Swaps in a nanobody against a PilZ domain-containing protein

The target is a PilZ domain-containing protein from Nitrospirota, possibly one domain of it.

Target sequence: MKYPVSSSLRHKGKVLELDAAREVVTLMGINGEPIGSLSWDFVIDQILAYRKPPVQKEVRSEPRISLAFKVRYNTPEGQRFESRAGGIGGGGLFIESQAPLPVGTKLAMEFSLPEQPSEWLPAKGVVAWVCPKADQYTFSPGMGVRFSDINPDTRDRILKLVKMVQGTGRAA

Starting nanobody, numbered sequentially along the chain: EVQLVESGGGLVQTGDSLRLSCAASGSNVNYKTMAWFRQAPGKQRELVARVYPDGEPAYADFAKVRFTISRDTAKQTVYLQMSSLRPEDTAVYYCAVKDGFTPYWGQGTQVTVSS

The predicted pose of the binder on its target:
């Protein structure tokens, strides 16, 4: 079943397609192209995480930016990769890959922020969604990774970068 | 909000070259990945090339040999140099930038390659 987004200022015209047999939700672009998919287990886990007491609600609204970062990551099997990352925010990032890893894969990561490019910041994450082909939303095939363990100081540095990039536009 | 204005399209013959330009204004795009997409009649819009803030390019398979993407950060402009053009390259070419995962488009510039 398809559910168009009609009221979101950022996402108007996109469509959520629910596949009950596969238990997958697929995001469809404005032109009807598939952007990526999430399992219902992942979606349910995210919803349950946002049911926490009201004092915690504000952490779920973290913005993301289209900065390109370098990232290194290891799979549980010990394979090591280097790539670029983008779409970064306090909750996660998008890792570019011609062969993205399956949803649910745990990653040990290091990434380099542009303000100190020689410094490598560790994090752990889980592959939350996959984009198998480049499209207008990712510009590259790859995978969205949700942070499962990240130093609070590192998260604050990411949030500062997000504010700085959003605040440096020509609107001033 | 960012504005993107493409130029440089036109009617050319098979084997010719064209250079497309995309000027950005209304927002600072120097920290963002920029891209060219194209849409042929009756087909879906497809990525041609992208260029990272540091100037490193990446290409769709069909574009790797014949097309070059580059950027001039001082002018906030991205370029697509197209060589050895073929009739199948006929399309509207769109410049793109994204804020997070929200794409912004130019108006497009028509490239027509005759046999």
């Amino acid at each position: 079943m398809k559910y168009p987004v009609s009221s979101s200022l950022r996402h108007k015209g996109k469509v959520l397609e629910l596949d009950a047999a596969r238990e997958v939700v697929t995001l469809m672009g404005i032109n009807g192209e598939p952007i990526g998919s999430l399992s219902w287990d992942f979606v349910i886990d995210q919803i349950l995480a946002y049911r926490k007491p009201p004092v915690q609600k504000e952490v779920r609204s973290e913005p993301r930016i289209s900065l390109a970062f370098k990232v290194r990551y290891n799979t549980p099997e010990g394979q090591r990769f280097e790539s670029r990352a983008g779409g970064i925010g306090g909750g996660g990032l998008f890792i570019e890959s011609q062969a993205p890893l399956p949803v649910g894969t745990k990653l040990a990561m290091e990434f380099s922020l542009p303000e100190q490019p020689s410094e490598w910041l560790p994090a752990k994450g889980v592959v939350a969604w996959v984009c198998p082909k480049a499209d207008q939303y990712t510009f590259s095939p790859g995978m969205g990774v949700r942070f499962s363990d990240i130093n609070p100081d590192t998260r604050d540095r990411i949030l500062k970068l997000v504010k700085m990039v959003q605040g440096t536009g020509r609107a001033a | 909000e960012v504005q993107l204005v493409e130029s440089g399209g036109g009617l050319v013959q098979t084997g010719d070259s064209l250079r497309l330009s995309c000027a950005a204004s209304g927002s600072n795009v120097n920290y963002k990945t920029m891209a060219w997409f194209r849409q042929a009649p009756g087909k879906q819009r497809e990525l041609v090339a992208r260029v990272y803030p540091d100037g490193e390019p990446a290409y769709a398979d069909f574009a790797k040999v014949r097309f070059t993407i580059s950027r001039d950060t001082a002018k906030q402009t991205v370029y697509l140099q197209m060589s050895s053009l073929r009739p199948e390259d006929t399309a509207v070419y769109y410049c793109a930038v994204k804020d997070g995962f929200t794409p912004y488009w130019g108006q497009g510039t028509q490239v027509t390659v005759s046999s």

All structures and binding outcomes here are computational estimates, and none has been measured.

The first candidate, A35L+R50P, is predicted to be very harmful. In the starting nanobody, A35 and R50 both rest against target F139, and R50 also forms a salt bridge with target E96. Proline removes that charge and leucine may crowd the ring, but without a reliable model of the complex, neither can be singled out.

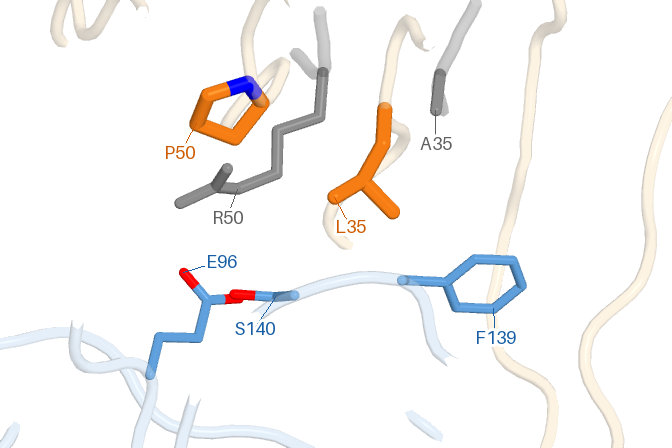
R50P and A35L near target E96, F139 and S140, with old side chains in gray, new ones in orange and target residues in blue. The close-ups each come from a single predicted structure, whose polar contacts are dashed; some don't hold up in repeat predictions, and the text doesn't count them.

With G26R+P103T, the modelled interface deteriorates sharply and the nanobody's placement becomes uncertain. Binder G26 has no steady partner, whereas P103 in CDR3 lies against target Q136 and Y137. Losing proline's rigid ring may loosen that loop.

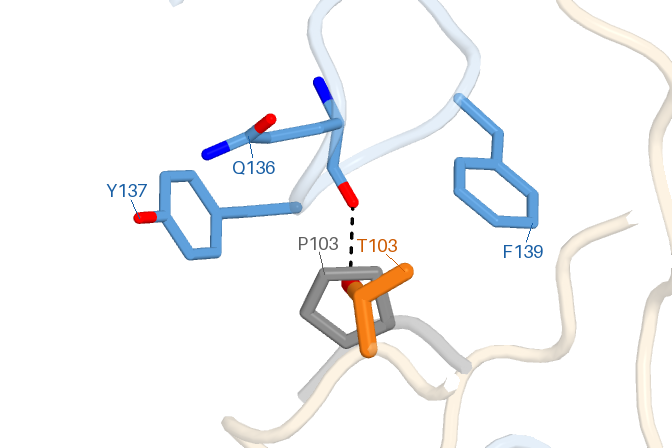
P103T beside target Q136, Y137 and F139.

N28I+Y31F is predicted to be harmless, with no real gain, and is not kept. In CDR1, the new isoleucine reaches target V165, and phenylalanine leans on target L67 as tyrosine does. That contact appears to need no hydroxyl group.

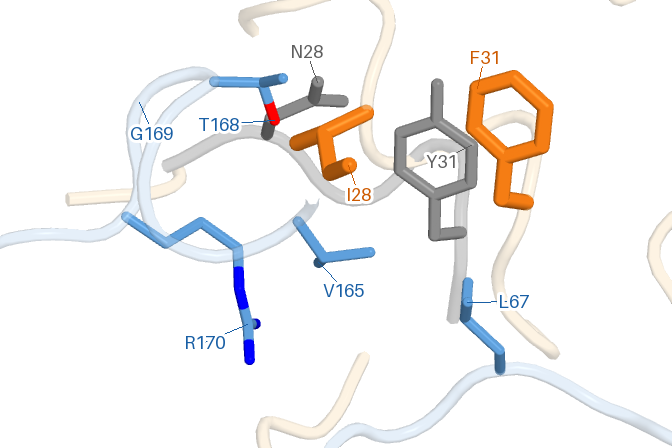
Y31F and N28I with target L67, V165 and G169.

A96S+V97A leaves the modelled interface about as good as before, so the parent sequence, meaning the best so far, stays. Serine is small enough to sit against target F139 as alanine does, and binder position 97 only grazes that ring with either side chain.

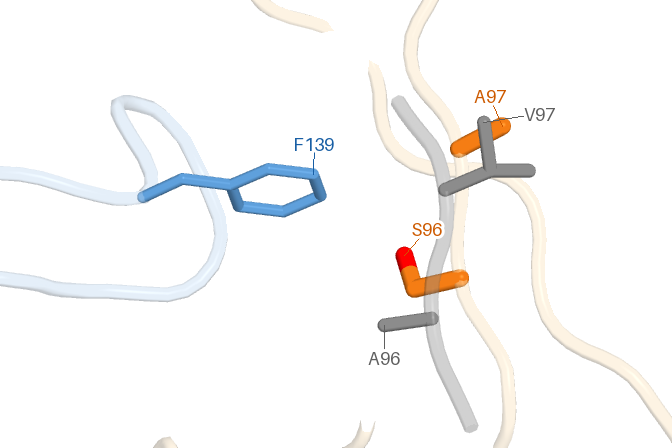
A96S and V97A next to target F139.

With T33H+Y52L+E56D, the modelled interface improves, and this candidate becomes the parent sequence. Histidine keeps threonine's contact with target F139, reaches target S66 and hydrogen-bonds to the backbone of target L67. In CDR2, leucine gives up tyrosine's hydrogen bond to target E96 but stays against target R84 and adds target A68. The shorter D56 retains the salt bridge to target R84. Histidine's longer polar reach is a plausible cause, though the swaps are not tested separately.

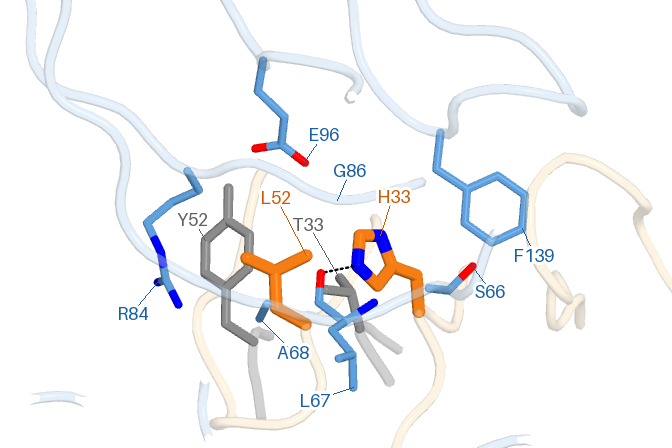
T33H and Y52L among target S66, L67, A68, R84, E96 and F139.

Y31R+K98P+F101L is predicted to be severely harmful, leaving no dependable binding pose. In the parent sequence, Y31 touches target L67, K98 hydrogen-bonds through its backbone to target S66, and F101 nestles against target F94, W129 and Y137. Proline could distort that backbone, while the other swaps remove aromatic rings from hydrophobic contacts.

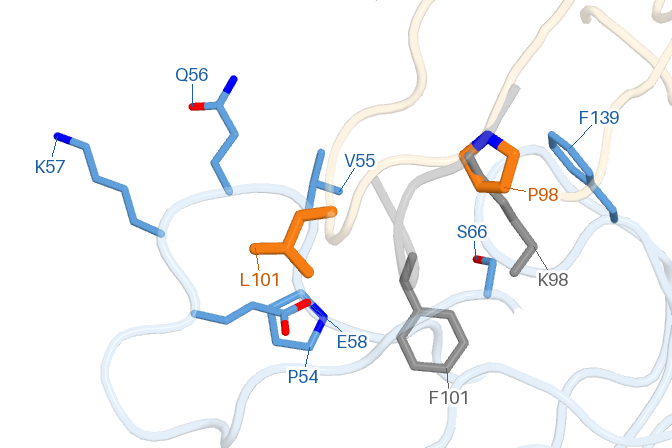
F101L and K98P laid onto the parent sequence's pose, with target P54 to E58, S66 and F139.

The modelled interface deteriorates greatly under R50F+K98T, and the new contacts cannot be assigned. Phenylalanine cannot replace arginine's salt bridge to target E96. Threonine is probably too short to lie along target Y137, T138 and F139 as lysine does.

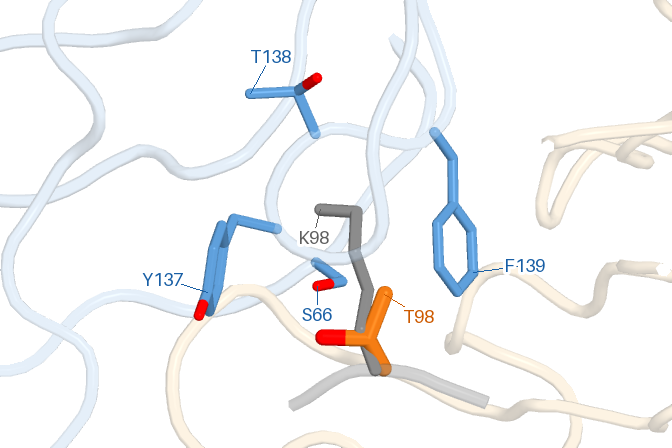
K98T laid onto the parent sequence's pose, near target S66, Y137, T138 and F139.

Y31F+D54S+K98R is predicted to be very harmful and yields no trustworthy complex. Because Y31F is tolerated in an earlier candidate, suspicion falls on the other swaps. Serine removes binder D54's salt bridge to target R84, and arginine, though still positive, may be too broad for lysine's place beside target Y137 and F139.

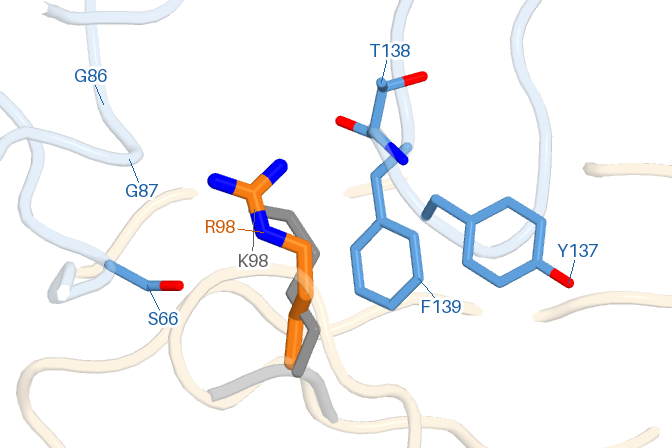
K98R laid onto the parent sequence's pose, with target S66, G87, Y137 and F139.

Under S27G+P53E+D54S, the modelled interface deteriorates so far that no clear pose remains. Binder S27 had hydrogen-bonded to the backbone of target G169, P53 had touched target A68, and D54 had paired with target R84. Any of these losses could matter, and glutamate seems a poor partner for a nonpolar alanine.

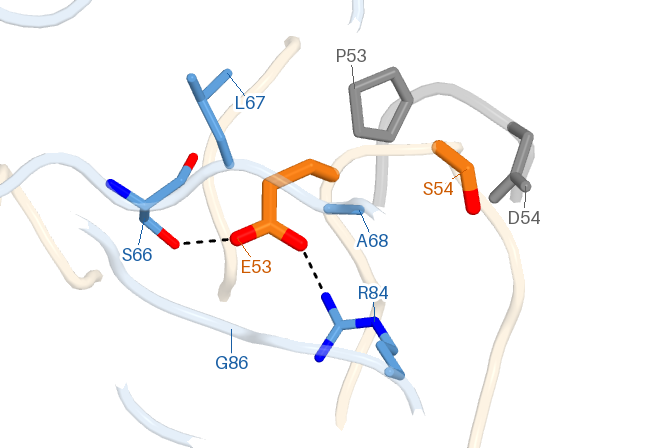
P53E and D54S near target L67, A68 and R84.

G26I+D54I+P103I is predicted to be strongly harmful, with the nanobody no longer reliably placed. The isoleucines replace the acid facing target R84 and the proline against target Q136 and Y137. Each of the three binder positions appears in an earlier setback, but always alongside other swaps, so the blame cannot be divided.

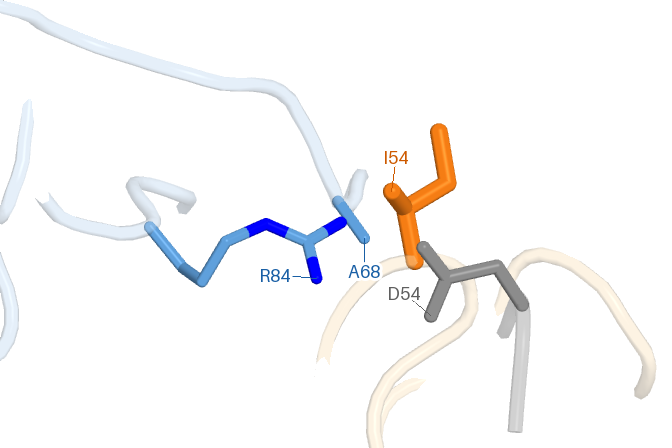
D54I laid onto the parent sequence's pose, beside target A68 and R84.

With S27N+L52K+F101E, the modelled interface deteriorates badly. No settled structure emerges, but the old contacts suggest reasons. Lysine brings a positive charge next to target R84, and glutamate puts an acid where a ring had met target F94 and W129.

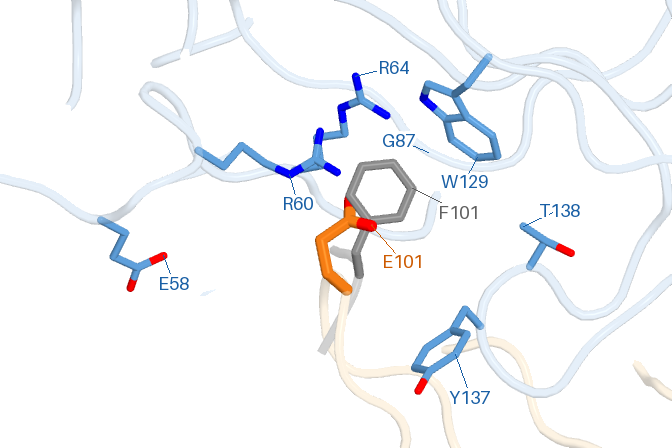
F101E with target R64, W129 and Y137.

G26S+G100V is predicted to be helpful, and both swaps enter the parent sequence. Valine preserves glycine's backbone hydrogen bond to target S66 and adds packing against target R64 and I65, although binder H33 loses its contact with target S66. Binder position 26 has no steady partner before or after, so any contribution from serine is presumably indirect.

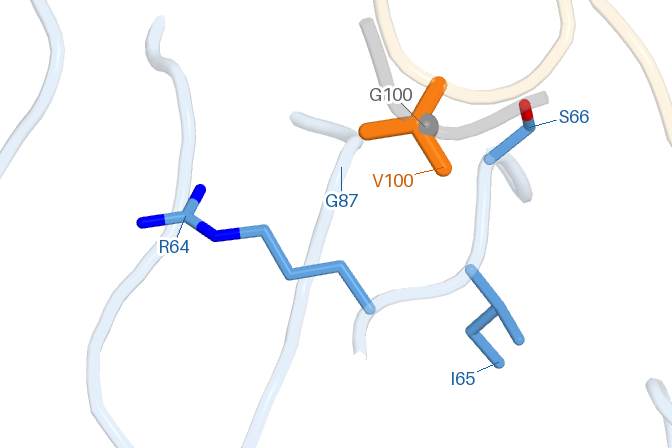
G100V beside target R64, I65, S66 and G87.

H33I+L52V makes the modelled interface deteriorate steeply, leaving the pose unresolved. Isoleucine cannot supply histidine's hydrogen bond to the backbone of target L67. Valine is shorter than leucine and may fail to span target A68 and R84.

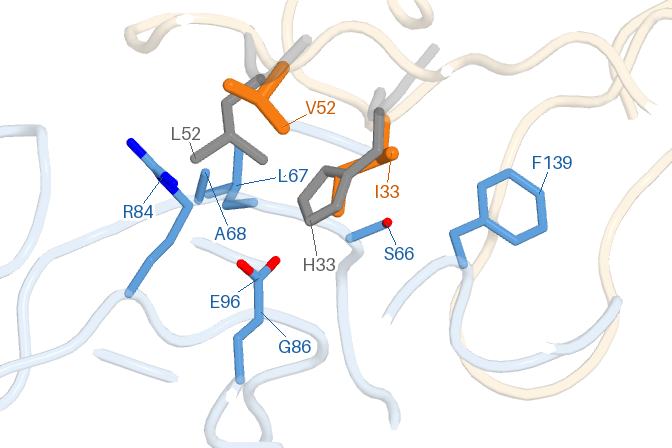
H33I and L52V among target L67, A68, R84 and F139.

With K32W+V100G, the modelled interface improves, giving a new parent sequence. Tryptophan only brushes target S66, which lysine had rested against. Glycine gives up valine's packing but keeps the backbone hydrogen bond to target S66. Meanwhile, binder H33 regains target S66 and binder F101 gains target G87. These contacts do not clearly explain the gain, and since improvements accompany both directions of the swap at position 100, neither residue is shown to be superior.

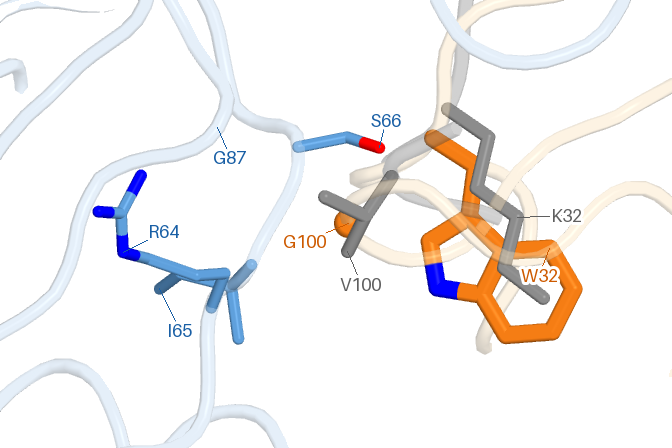
V100G and K32W near target R64, I65, S66 and G87.

L52I+D99F is predicted to be highly harmful, and no convincing complex forms in the model. Isoleucine branches closer to the backbone than leucine and may fit poorly against target A68 and R84. Binder D99 only skims target R64, I65 and S66, but a bulky ring there could disturb CDR3.

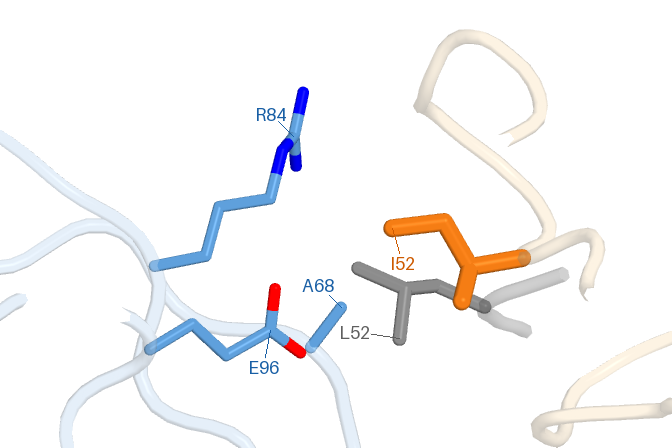
L52I with target A68, R84 and E96.

For R50K+D99R, the modelled interface deteriorates heavily and the docking becomes uncertain. Lysine keeps the charge but may not reproduce arginine's fit with target E96 and F139. D99R reverses a charge near target R64, which could cause repulsion.

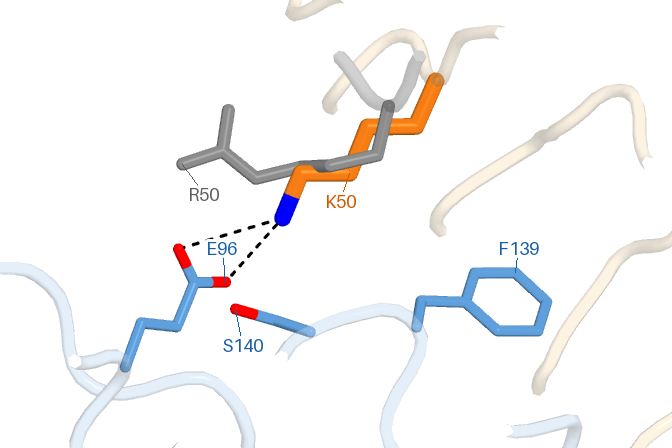
R50K near target E96, F139 and S140.

H33R+F101D is predicted to be very harmful. Both new side chains form salt bridges, R33 with target E96 and D101 with target R64. However, histidine's hydrogen bond to target L67 disappears, as does phenylalanine's packing against target F94 and W129. Binder Y31 also loses its backbone hydrogen bond to target L67, and binder P53 leaves target L67 and A68. The new charge pairs apparently cannot repay these losses.

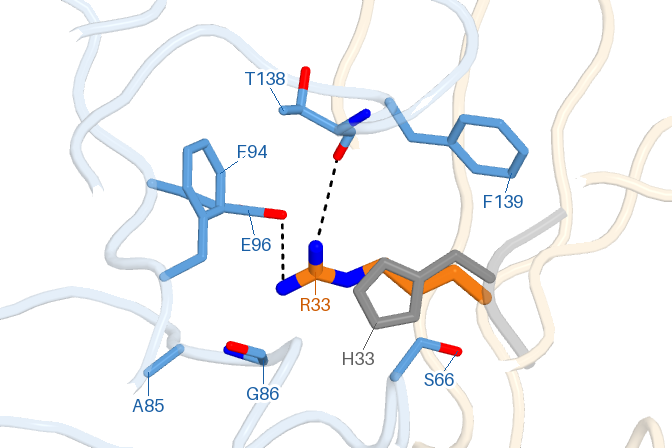
H33R among target S66, E96, T138 and F139.

The best design overall carries G26S+K32W+T33H+Y52L+E56D, and its confidently modelled interface is far better than the starting one.

Final sequence: EVQLVESGGGLVQTGDSLRLSCAASSSNVNYWHMAWFRQAPGKQRELVARVLPDGDPAYADFAKVRFTISRDTAKQTVYLQMSSLRPEDTAVYYCAVKDGFTPYWGQGTQVTVSS

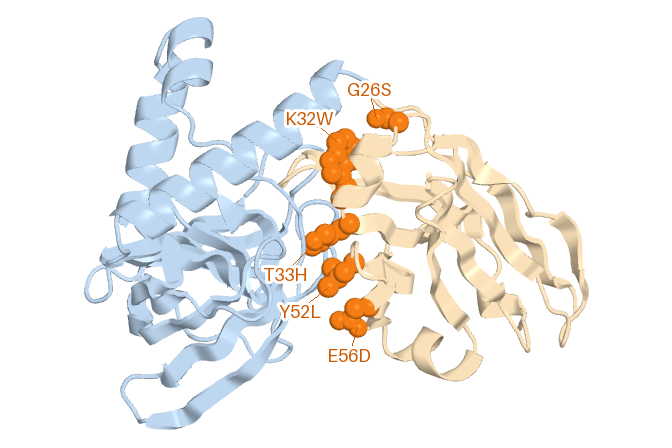
The final complex, with the target in pale blue, the binder in pale orange and side chains that differ from the start as orange spheres.

The predictions favor a binder that surrounds target F139, using small residues at 35 and 96 together with H33, F37, R50 and K98. They favor hydrogen bonds to target S66 and L67, supplied by the histidine at 33 and the backbones of binder residues 31, 98 and 100. In CDR2, the preferred pattern is arginine at 50 facing target E96, acids at 54 and 56 facing target R84, and leucine at 52 and proline at 53 against target A68. In CDR3, it is phenylalanine at 101 against target F94 and W129, and proline at 103 against target Q136 and Y137.

The predictions disfavor candidates that remove the acid at binder position 54, trade the ring at 101 for a charge, or replace R50, L52 or K98, even with similar residues. Because every candidate combines swaps, these preferences are inferences, best supported where different replacements at one position repeatedly accompany a poorer modelled interface.